Q: The target is an Spx/MgsR family transcriptional regulator from Eubacterium cellulosolvens: MVKVYCDSECSTCRKALNWLDENRIDYTVIDIRENHPDEWTLRRWRKKSGLPLQRFFNTSSRRYREMGLSKKLQGMSEKEMYKLLASDGMLVSRPLVVTDHSVLAGFREAEWMNGEFDYLS

The starting nanobody, numbered sequentially along its chain, is: QVQLQESGGGLVQPGGSLRLSCAASGSTSNIGVMGWYRQVPGKERELVATIGRSGNAYFADSARGRFTISRGNAKNTVYLQMNNLKPEDTAVYYCWSRSFFPPPTQTWGQGTQVTVSS

Co-folded model of the target and the binder:
């Protein structure tokens, strides 16, 4: 089962959904604004993704810019990062793809091409 | 709400060609992939071809090499060019689309008959 956490107003999310459709990957869509992950979920997703935690931040958001996170994250512990991400779904990267075996953060076509997806025949 | 309208079906001899058209109306900015399915009576609908907004297409084995699919500039129309038609291509052809946003939903046209017979 492929779950895509995304935001209907996000152009990158539209590109990602189009990519999934063109590659005939079946998925469900979850609105990340109404269903943002808590700290426990973020820890699990980070582990499945193998990505640095910084990849889970929505760097294009106004909240990210207003808080100066591009600089502040350099000095922030991972514990603080998890709490911050869990506190505000607008700070969480989108799209996020969650499967049984992996997590992809943001739409990066090369990474998605190497993803383990169940393709429709 | 999206509505799909097919046209272009008809009777053709084996080896002939037909072009099917499908126009979407309503909330067309939310339309993602569009395409065509077909159905022979007594059987399940089967995929023929799809095309996404970036123009990448997929063809079922039965259609590959003989059919082409294209999408209009506004992304709300899709065309299926069917060449070298065979009797086994006889079916009702349905336009199909899938929306982007929650929940993604499928929309079907009413269908157009294609009959390949001598």
């Amino acid at each position: 089962m492929v779950k895509v956490y995304c935001d209907s107003e996000c152009s990158t999310c539209r590109k990602a959904l189009n990519w999934l459709d063109e590659n005939r990957i079946d998925y469900t869509v979850i609105d990340i604004r109404e269903n943002h992950p808590d700290e426990w979920t973020l820890r699990r997703w980070r582990k499945k993704s193998g990505l640095p935690l910084q990849r889970f931040f929505n760097t294009s958001s106004r909240r990210y810019r207003e808080m100066g996170l591009s600089k502040k994250l350099q000095g922030m512990s991972e514990k603080e990062m998890y709490k911050l991400l869990a506190s505000d779904g607008m700070l969480v990267s989108r799209p996020l793809v969650v499967t049984d075996h992996s997590v992809l953060a943001g739409f990066r076509e090369a990474e998605w091409m190497n993803g383990e997806f169940d393709y429709l025949s | 709400q999206v509505q799909l309208q097919e046209s272009g079906g008809g009777l053709v001899q084996p080896g002939g060609s037909l072009r099917l058209s499908c126009a979407a109306s309503g909330s067309t900015s939310n339309i993602g992939v569009m395409g065509w399915y077909r159905q022979v009576p007594g059987k399940e609908r089967e995929l023929v071809a799809t095309i996404g907004r970036s123009g990448n297409a997929y063809f079922a084995d039965s259609a590959r090499g003989r059919f082409t699919i294209s999408r209009g500039n506004a992304k709300n129309t899709v065309y299926l060019q069917m060449n070298n038609l065979k009797p086994e291509d006889t079916a009702v052809y349905y336009c199909w689309s899938r929306s982007f946003f929650p929940p993604p939903t499928q929309t079907w046209g009413q269908g157009t008959q294609v009959t390949v017979s001598s």

A: All structures and binding effects here are computational predictions, not experimental measurements.

Q: True or false: the mutant with V33I in CDR1 and F100W in CDR3 is predicted to bind less tightly than the starting nanobody.

A: False; it is predicted to bind far more tightly. The starting nanobody has no reliable placement on the target. Now I33 rests against target D21 and hydrogen-bonds to it through its backbone. W100 lies across the target helix at R14, L17 and N18, and also hydrogen-bonds to D21. Tryptophan offers a broader ring than phenylalanine and an NH donor, which may suit this partly polar surface, but this mutant cannot apportion the credit. Both mutations are kept in what becomes the parent sequence.

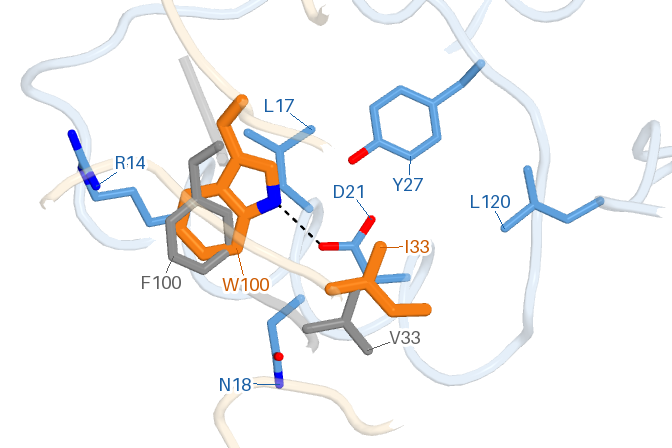
V33I and F100W beside target R14, L17, N18 and D21, with old side chains in gray, new ones in orange and target residues in blue. In every panel, a dashed line is a polar contact in that particular model; the text goes by what most predictions agree on, which may be fewer bonds.

Q: True or false: F101Y, in CDR3, makes the nanobody a weaker predicted binder.

A: False, it becomes a stronger one in the model. F101 sits against target C6, S8, L17 and V29, whereas Y101 makes no consistent contact, and neighboring P102 now reaches target V29. The loop may settle differently, but the contacts do not really explain the gain. Y101 joins the parent sequence.

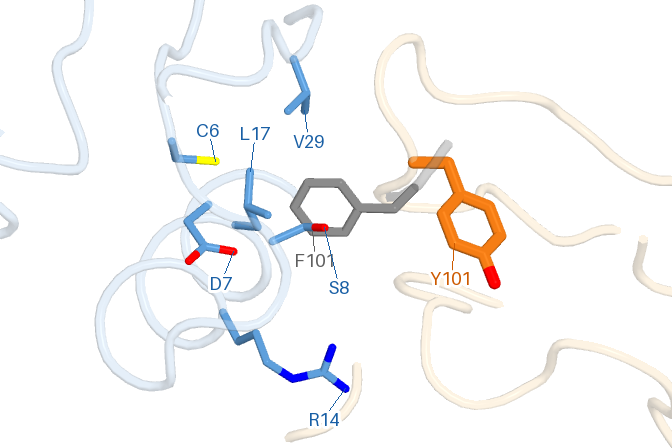
F101Y near target C6, S8, L17 and V29.

Q: If G52T were made in CDR2, would you expect a stronger or weaker binder?

A: Stronger, by prediction. G52 only grazes target N18 and E22, while T52 nestles against E22 and hydrogen-bonds to it, as a small hydroxyl side chain can with a carboxylate. The pose also shifts. Binder S29 loses its backbone hydrogen bond to target R14, and binder R53 loses those to N18 and E22. Framework L47 gains contact with target L120 and S121, including a backbone-to-backbone hydrogen bond with S121. The benefit may come from both the local bond and the new seating. T52 is carried forward.

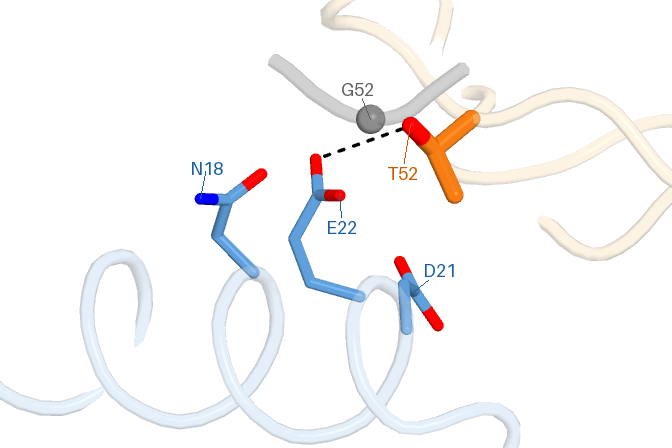
G52T beside target N18, D21 and E22.

Q: True or false: the T52K mutant is predicted to bind less tightly than the parent sequence.

A: True, far less tightly. T52 fits against target E22, but with lysine the complex has no dependable pose. A positive charge looks attractive beside glutamate, yet the long chain probably cannot fit where threonine does. T52 stays.

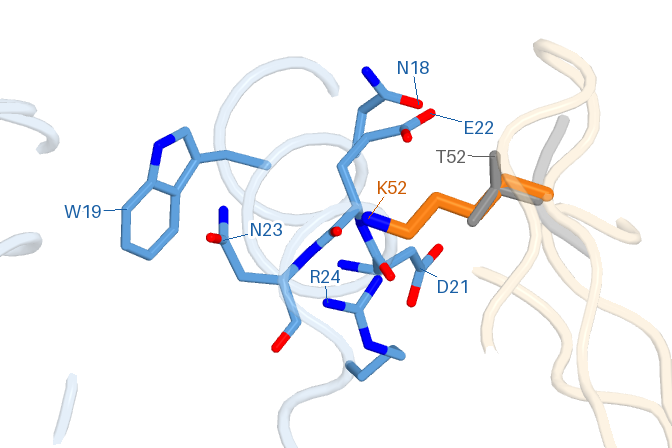
T52K laid onto the parent pose, near target D21, E22 and R24.

Q: True or false: T52M together with Y58V, both in CDR2, weakens predicted binding.

A: True, it becomes much weaker, and the nanobody cannot be placed with confidence. Methionine lacks the hydroxyl that T52 offers target E22, and valine lacks the ring that Y58 lays against target R24. Either loss could be responsible, and neither mutation is kept.

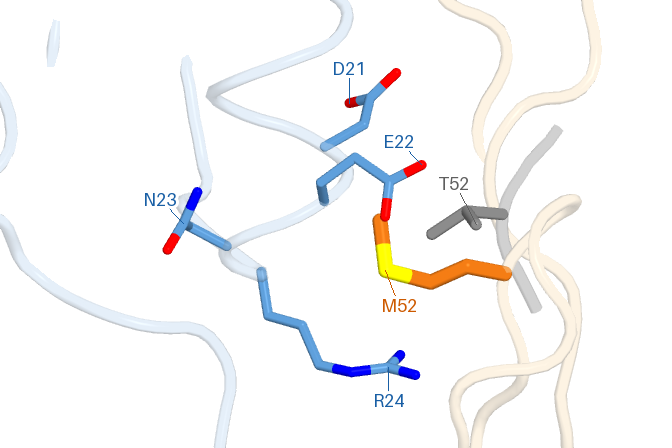
T52M near target D21, E22 and R24.

Q: Would S54N, also in CDR2, give a stronger or weaker binder?

A: Neither; predicted binding is comparable to before. S54 hydrogen-bonds to target E22. N54 keeps that bond, leans on E22 and adds a hydrogen bond to target N18, while binder N56 also settles against E22. Either small polar residue seems adequate, perhaps because the added bond merely replaces one with water. The parent sequence keeps S54.

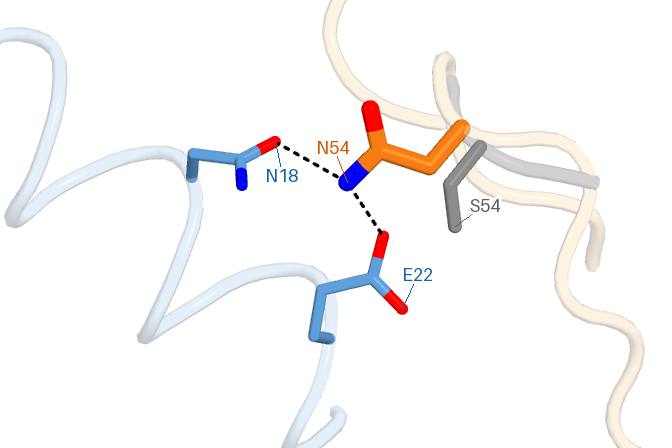
S54N beside target N18 and E22.

Q: True or false: the R98V mutant, changed in CDR3, is predicted to bind less tightly than the parent sequence.

A: True, by a wide margin. R98 forms a salt bridge with target D21, hydrogen-bonds to the backbone of target I25 and lies against target Y27. Valine has neither the reach nor the charge for that, which probably explains why no convincing pose remains. R98 stays.

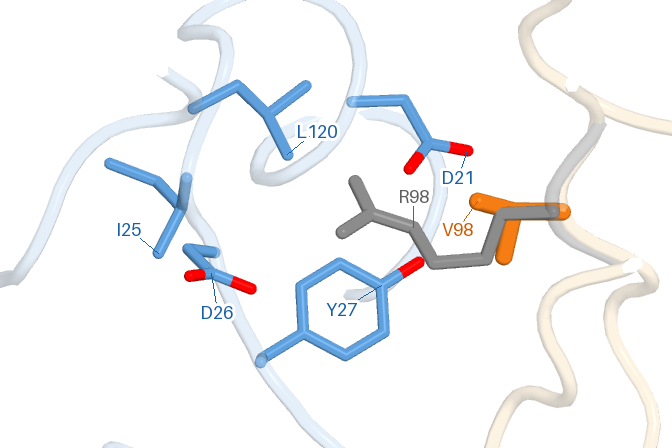
R98V laid onto the parent pose, near target D21, I25 and Y27.

Q: True or false: the reversion Y101F makes the nanobody a weaker binder.

A: False; its predicted binding barely shifts. In the current pose Y101 touches target S8, while F101 touches C6, D7, S8, L17 and V29. The wider contact brings no clear gain, and tyrosine's earlier advantage does not reappear now that T52 is present. A mutation's value can evidently depend on its background. Y101 is retained.

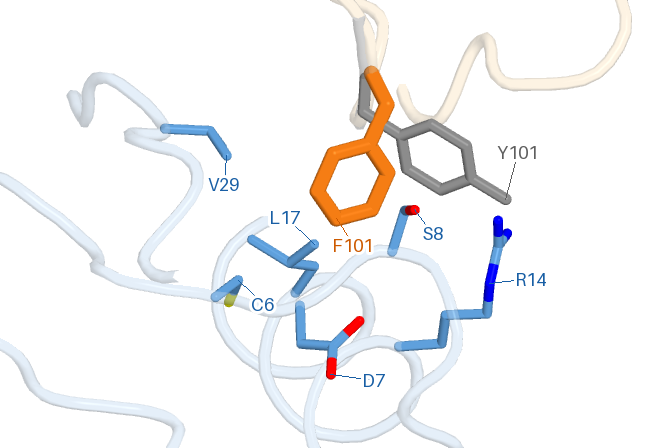
Y101F near target C6, D7, S8, L17 and V29.

Q: If W100Q were made, would you call the result a stronger or weaker binder?

A: Weaker, in the prediction. Glutamine keeps the hydrogen bond to target D21 and the contact with L17, and it hydrogen-bonds to N18. However, it gives up tryptophan's packing against target R14 and N18. Hydrogen bonds apparently cannot replace a broad ring covering this helix, so W100 stays.

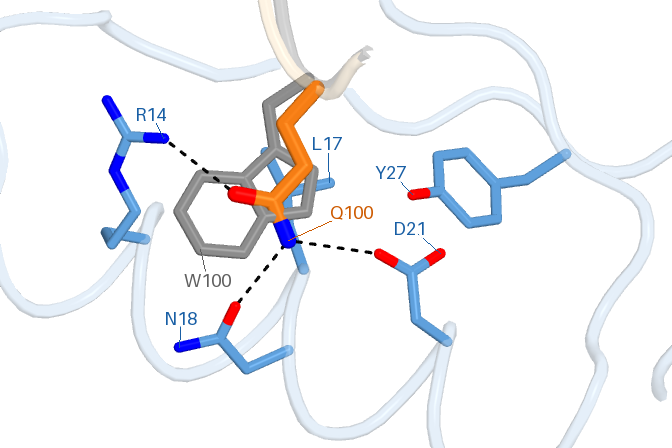
W100Q beside target R14, L17, N18 and D21.

Q: True or false: the mutant combining T52G and W100F is predicted to bind less tightly than the parent sequence.

A: True, much less tightly. G52 only brushes target E22, losing threonine's hydrogen bond. F100 still meets target L17 and N18, but loses R14 and the bond to D21. Binder L47 also loses its contact with target L120 and its backbone bond to S121. New backbone bonds from binder R53 and S54 to E22, and a contact between binder P104 and target V29, do not compensate. Each reversion may contribute, and both are discarded.

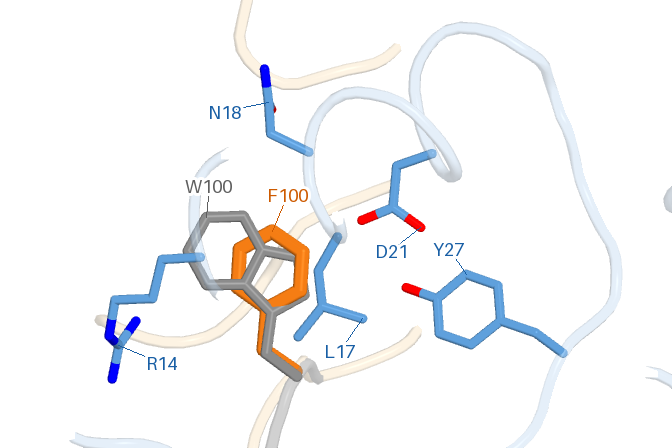
W100F beside target R14, L17, N18 and D21.

Q: True or false: G32R in CDR1 plus R53Y in CDR2 weakens predicted binding.

A: True, it becomes far weaker, with no trustworthy pose. In the parent sequence, G32 just skims target D21 and R53 just skims target N18, so little direct contact is at stake. Crowding or altered loop shape could be the cause, though the two mutations cannot be separated here. Neither is adopted.

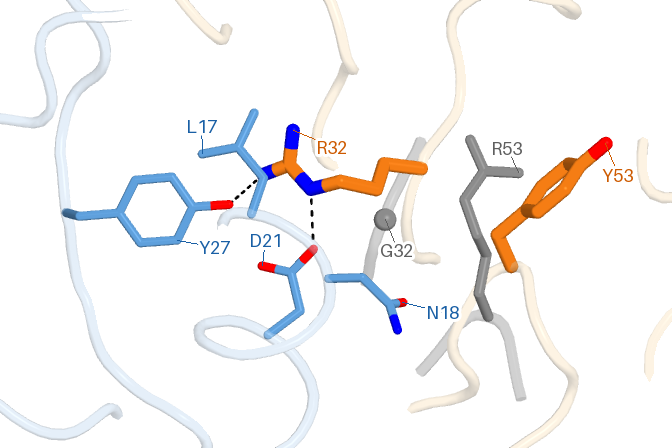
G32R and R53Y near target L17, N18, D21 and Y27.

Q: Would you expect R98F to give a stronger or weaker binder?

A: Far weaker, according to the model, and again without a settled pose. Phenylalanine might in principle pack against target Y27, but it cannot supply arginine's salt bridge to D21 or its bond to the I25 backbone. Together with R98V, this suggests that a hydrophobic side chain is not enough here. R98 remains.

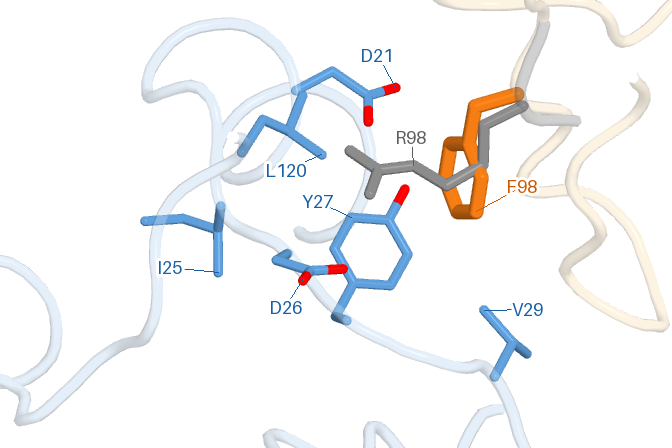
R98F laid onto the parent pose, near target D21, I25 and Y27.

Q: True or false: the mutant with T50G in CDR2 and W100F is predicted to bind less tightly than the parent sequence.

A: True, far less tightly, and its placement is uncertain. T50 has only slight contact with target R24 and L120, though glycine could loosen the binder's structure there. Phenylalanine lacks the NH that W100 offers target D21. W100F appears in two much weaker mutants, but never alone, so its share is unknown. The parent sequence is unchanged.

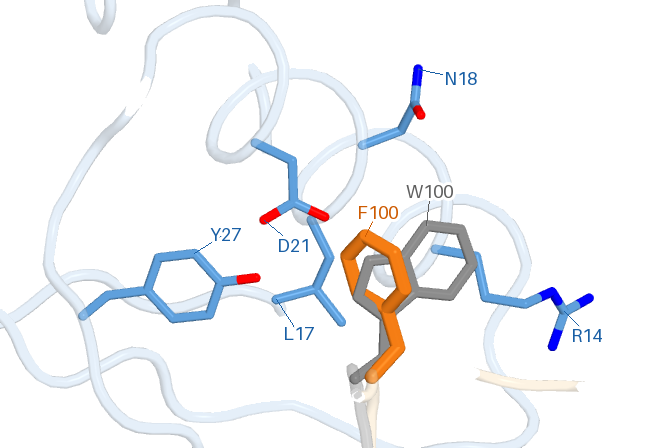
W100F laid onto the parent pose, near target R14, L17, N18 and D21.

Q: True or false: G32F alone makes the nanobody a weaker binder.

A: True, much weaker by prediction. Where glycine skims target D21, the ring makes only glancing contact with R14, N18 and D21. Meanwhile binder L47 loses its backbone bond to target S121. The added bulk may disturb the seating without gaining a useful surface. G32 stays.

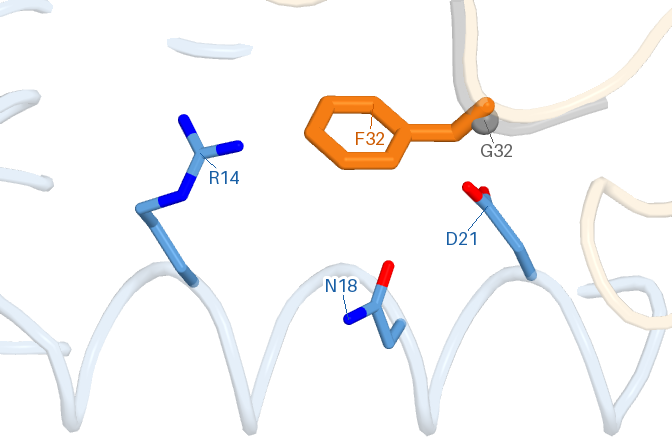
G32F near target R14, N18 and D21.

Q: If G32T were made, would the result be stronger or weaker?

A: Much weaker, as computed. T32 gains a hydrogen bond to target D21 that glycine lacks. But binder W100 loses its own bond to D21 and its packing on target N18, picking up target S8 instead. The new bond seems to come at the expense of a better arrangement, and the mutation is dropped.

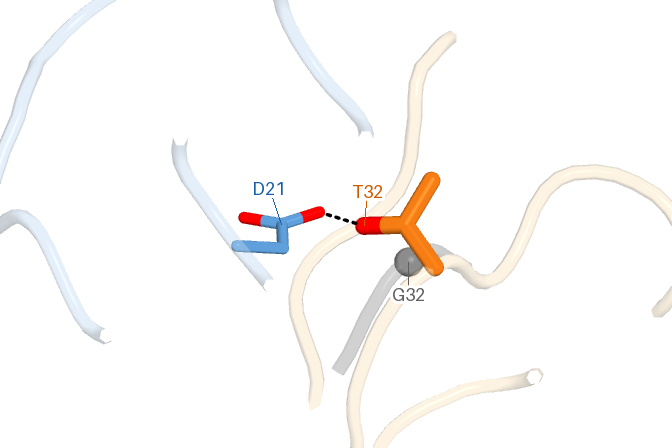
G32T beside target D21.

Q: True or false: the G32A mutant is predicted to bind less tightly than the parent sequence.

A: True, far less tightly. Alanine, like glycine, hardly touches target D21, but neighboring I33 no longer packs against it. Since even a methyl group is costly, position 32 may need a backbone shape that glycine adopts most easily, or have no room for a side chain. That would fit the phenylalanine, threonine and arginine mutants too. G32 is kept.

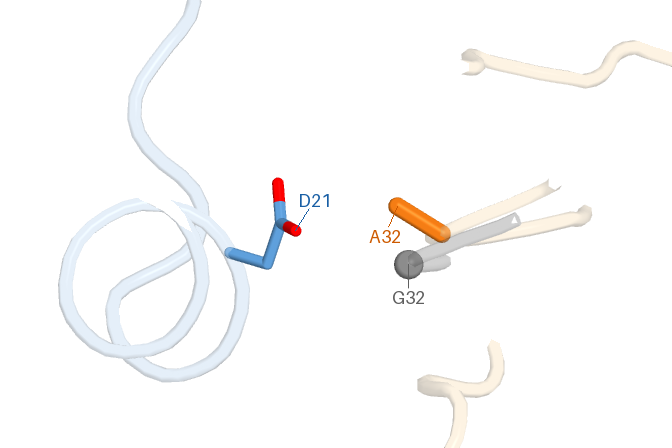
G32A beside target D21.

Q: True or false: R53F weakens predicted binding.

A: True, it becomes far weaker. R53 only grazes target N18, whereas F53 bonds to it through its backbone. Binder S54 also gains hydrogen bonds to N18, and T52 meets target D21. However, binder L47 loses its hold on target L120 and S121, including the backbone bond. CDR2's gains may tilt the framework away from the target's tail. R53 stays.

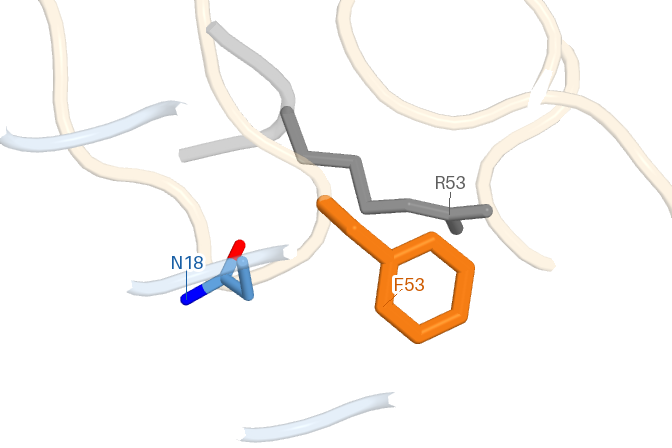
R53F beside target N18.

Q: Which design is best overall?

A: The one carrying V33I, G52T, F100W and Y101 in place of F101. It has a confidently modelled interface and is predicted to bind far better than the start: QVQLQESGGGLVQPGGSLRLSCAASGSTSNIGIMGWYRQVPGKERELVATITRSGNAYFADSARGRFTISRGNAKNTVYLQMNNLKPEDTAVYYCWSRSWYPPPTQTWGQGTQVTVSS

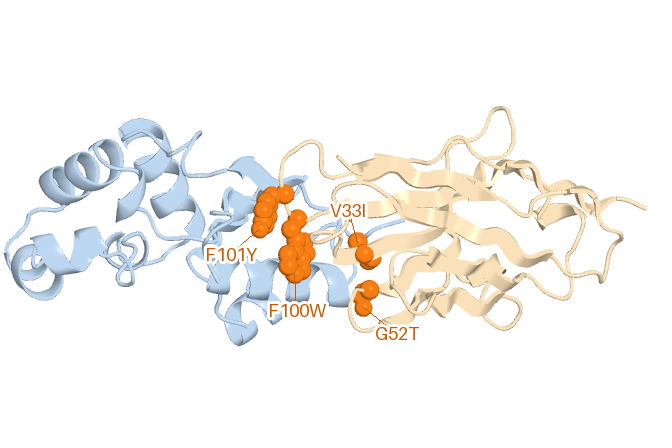
The final complex, with the target in pale blue, the binder in pale orange and side chains that differ from the start as orange spheres.

Q: What does this target want from a binder?

A: The predictions favor a binder organized around target D21 and E22. Around D21, they favor a long, positive arginine at binder position 98, which also reaches target I25 and Y27, and tryptophan at 100, covering target R14, L17 and N18 while donating a hydrogen bond. Binder I33 packs there too, though its effect is not isolated. At E22 they favor small polar side chains: threonine at 52 and serine or asparagine at 54, supported by N56.

Further out, binder Y58 rests on target R24, W96 on L120, and L47 on L120 and S121. Position 101 accepts tyrosine or phenylalanine in the final background.

The predictions argue against any side chain at 32, long residues at 52, hydrophobic replacements for R98 or R53, and smaller residues at 100. They also warn against gaining a local hydrogen bond at the cost of W100's fit or L47's contact with the target's tail.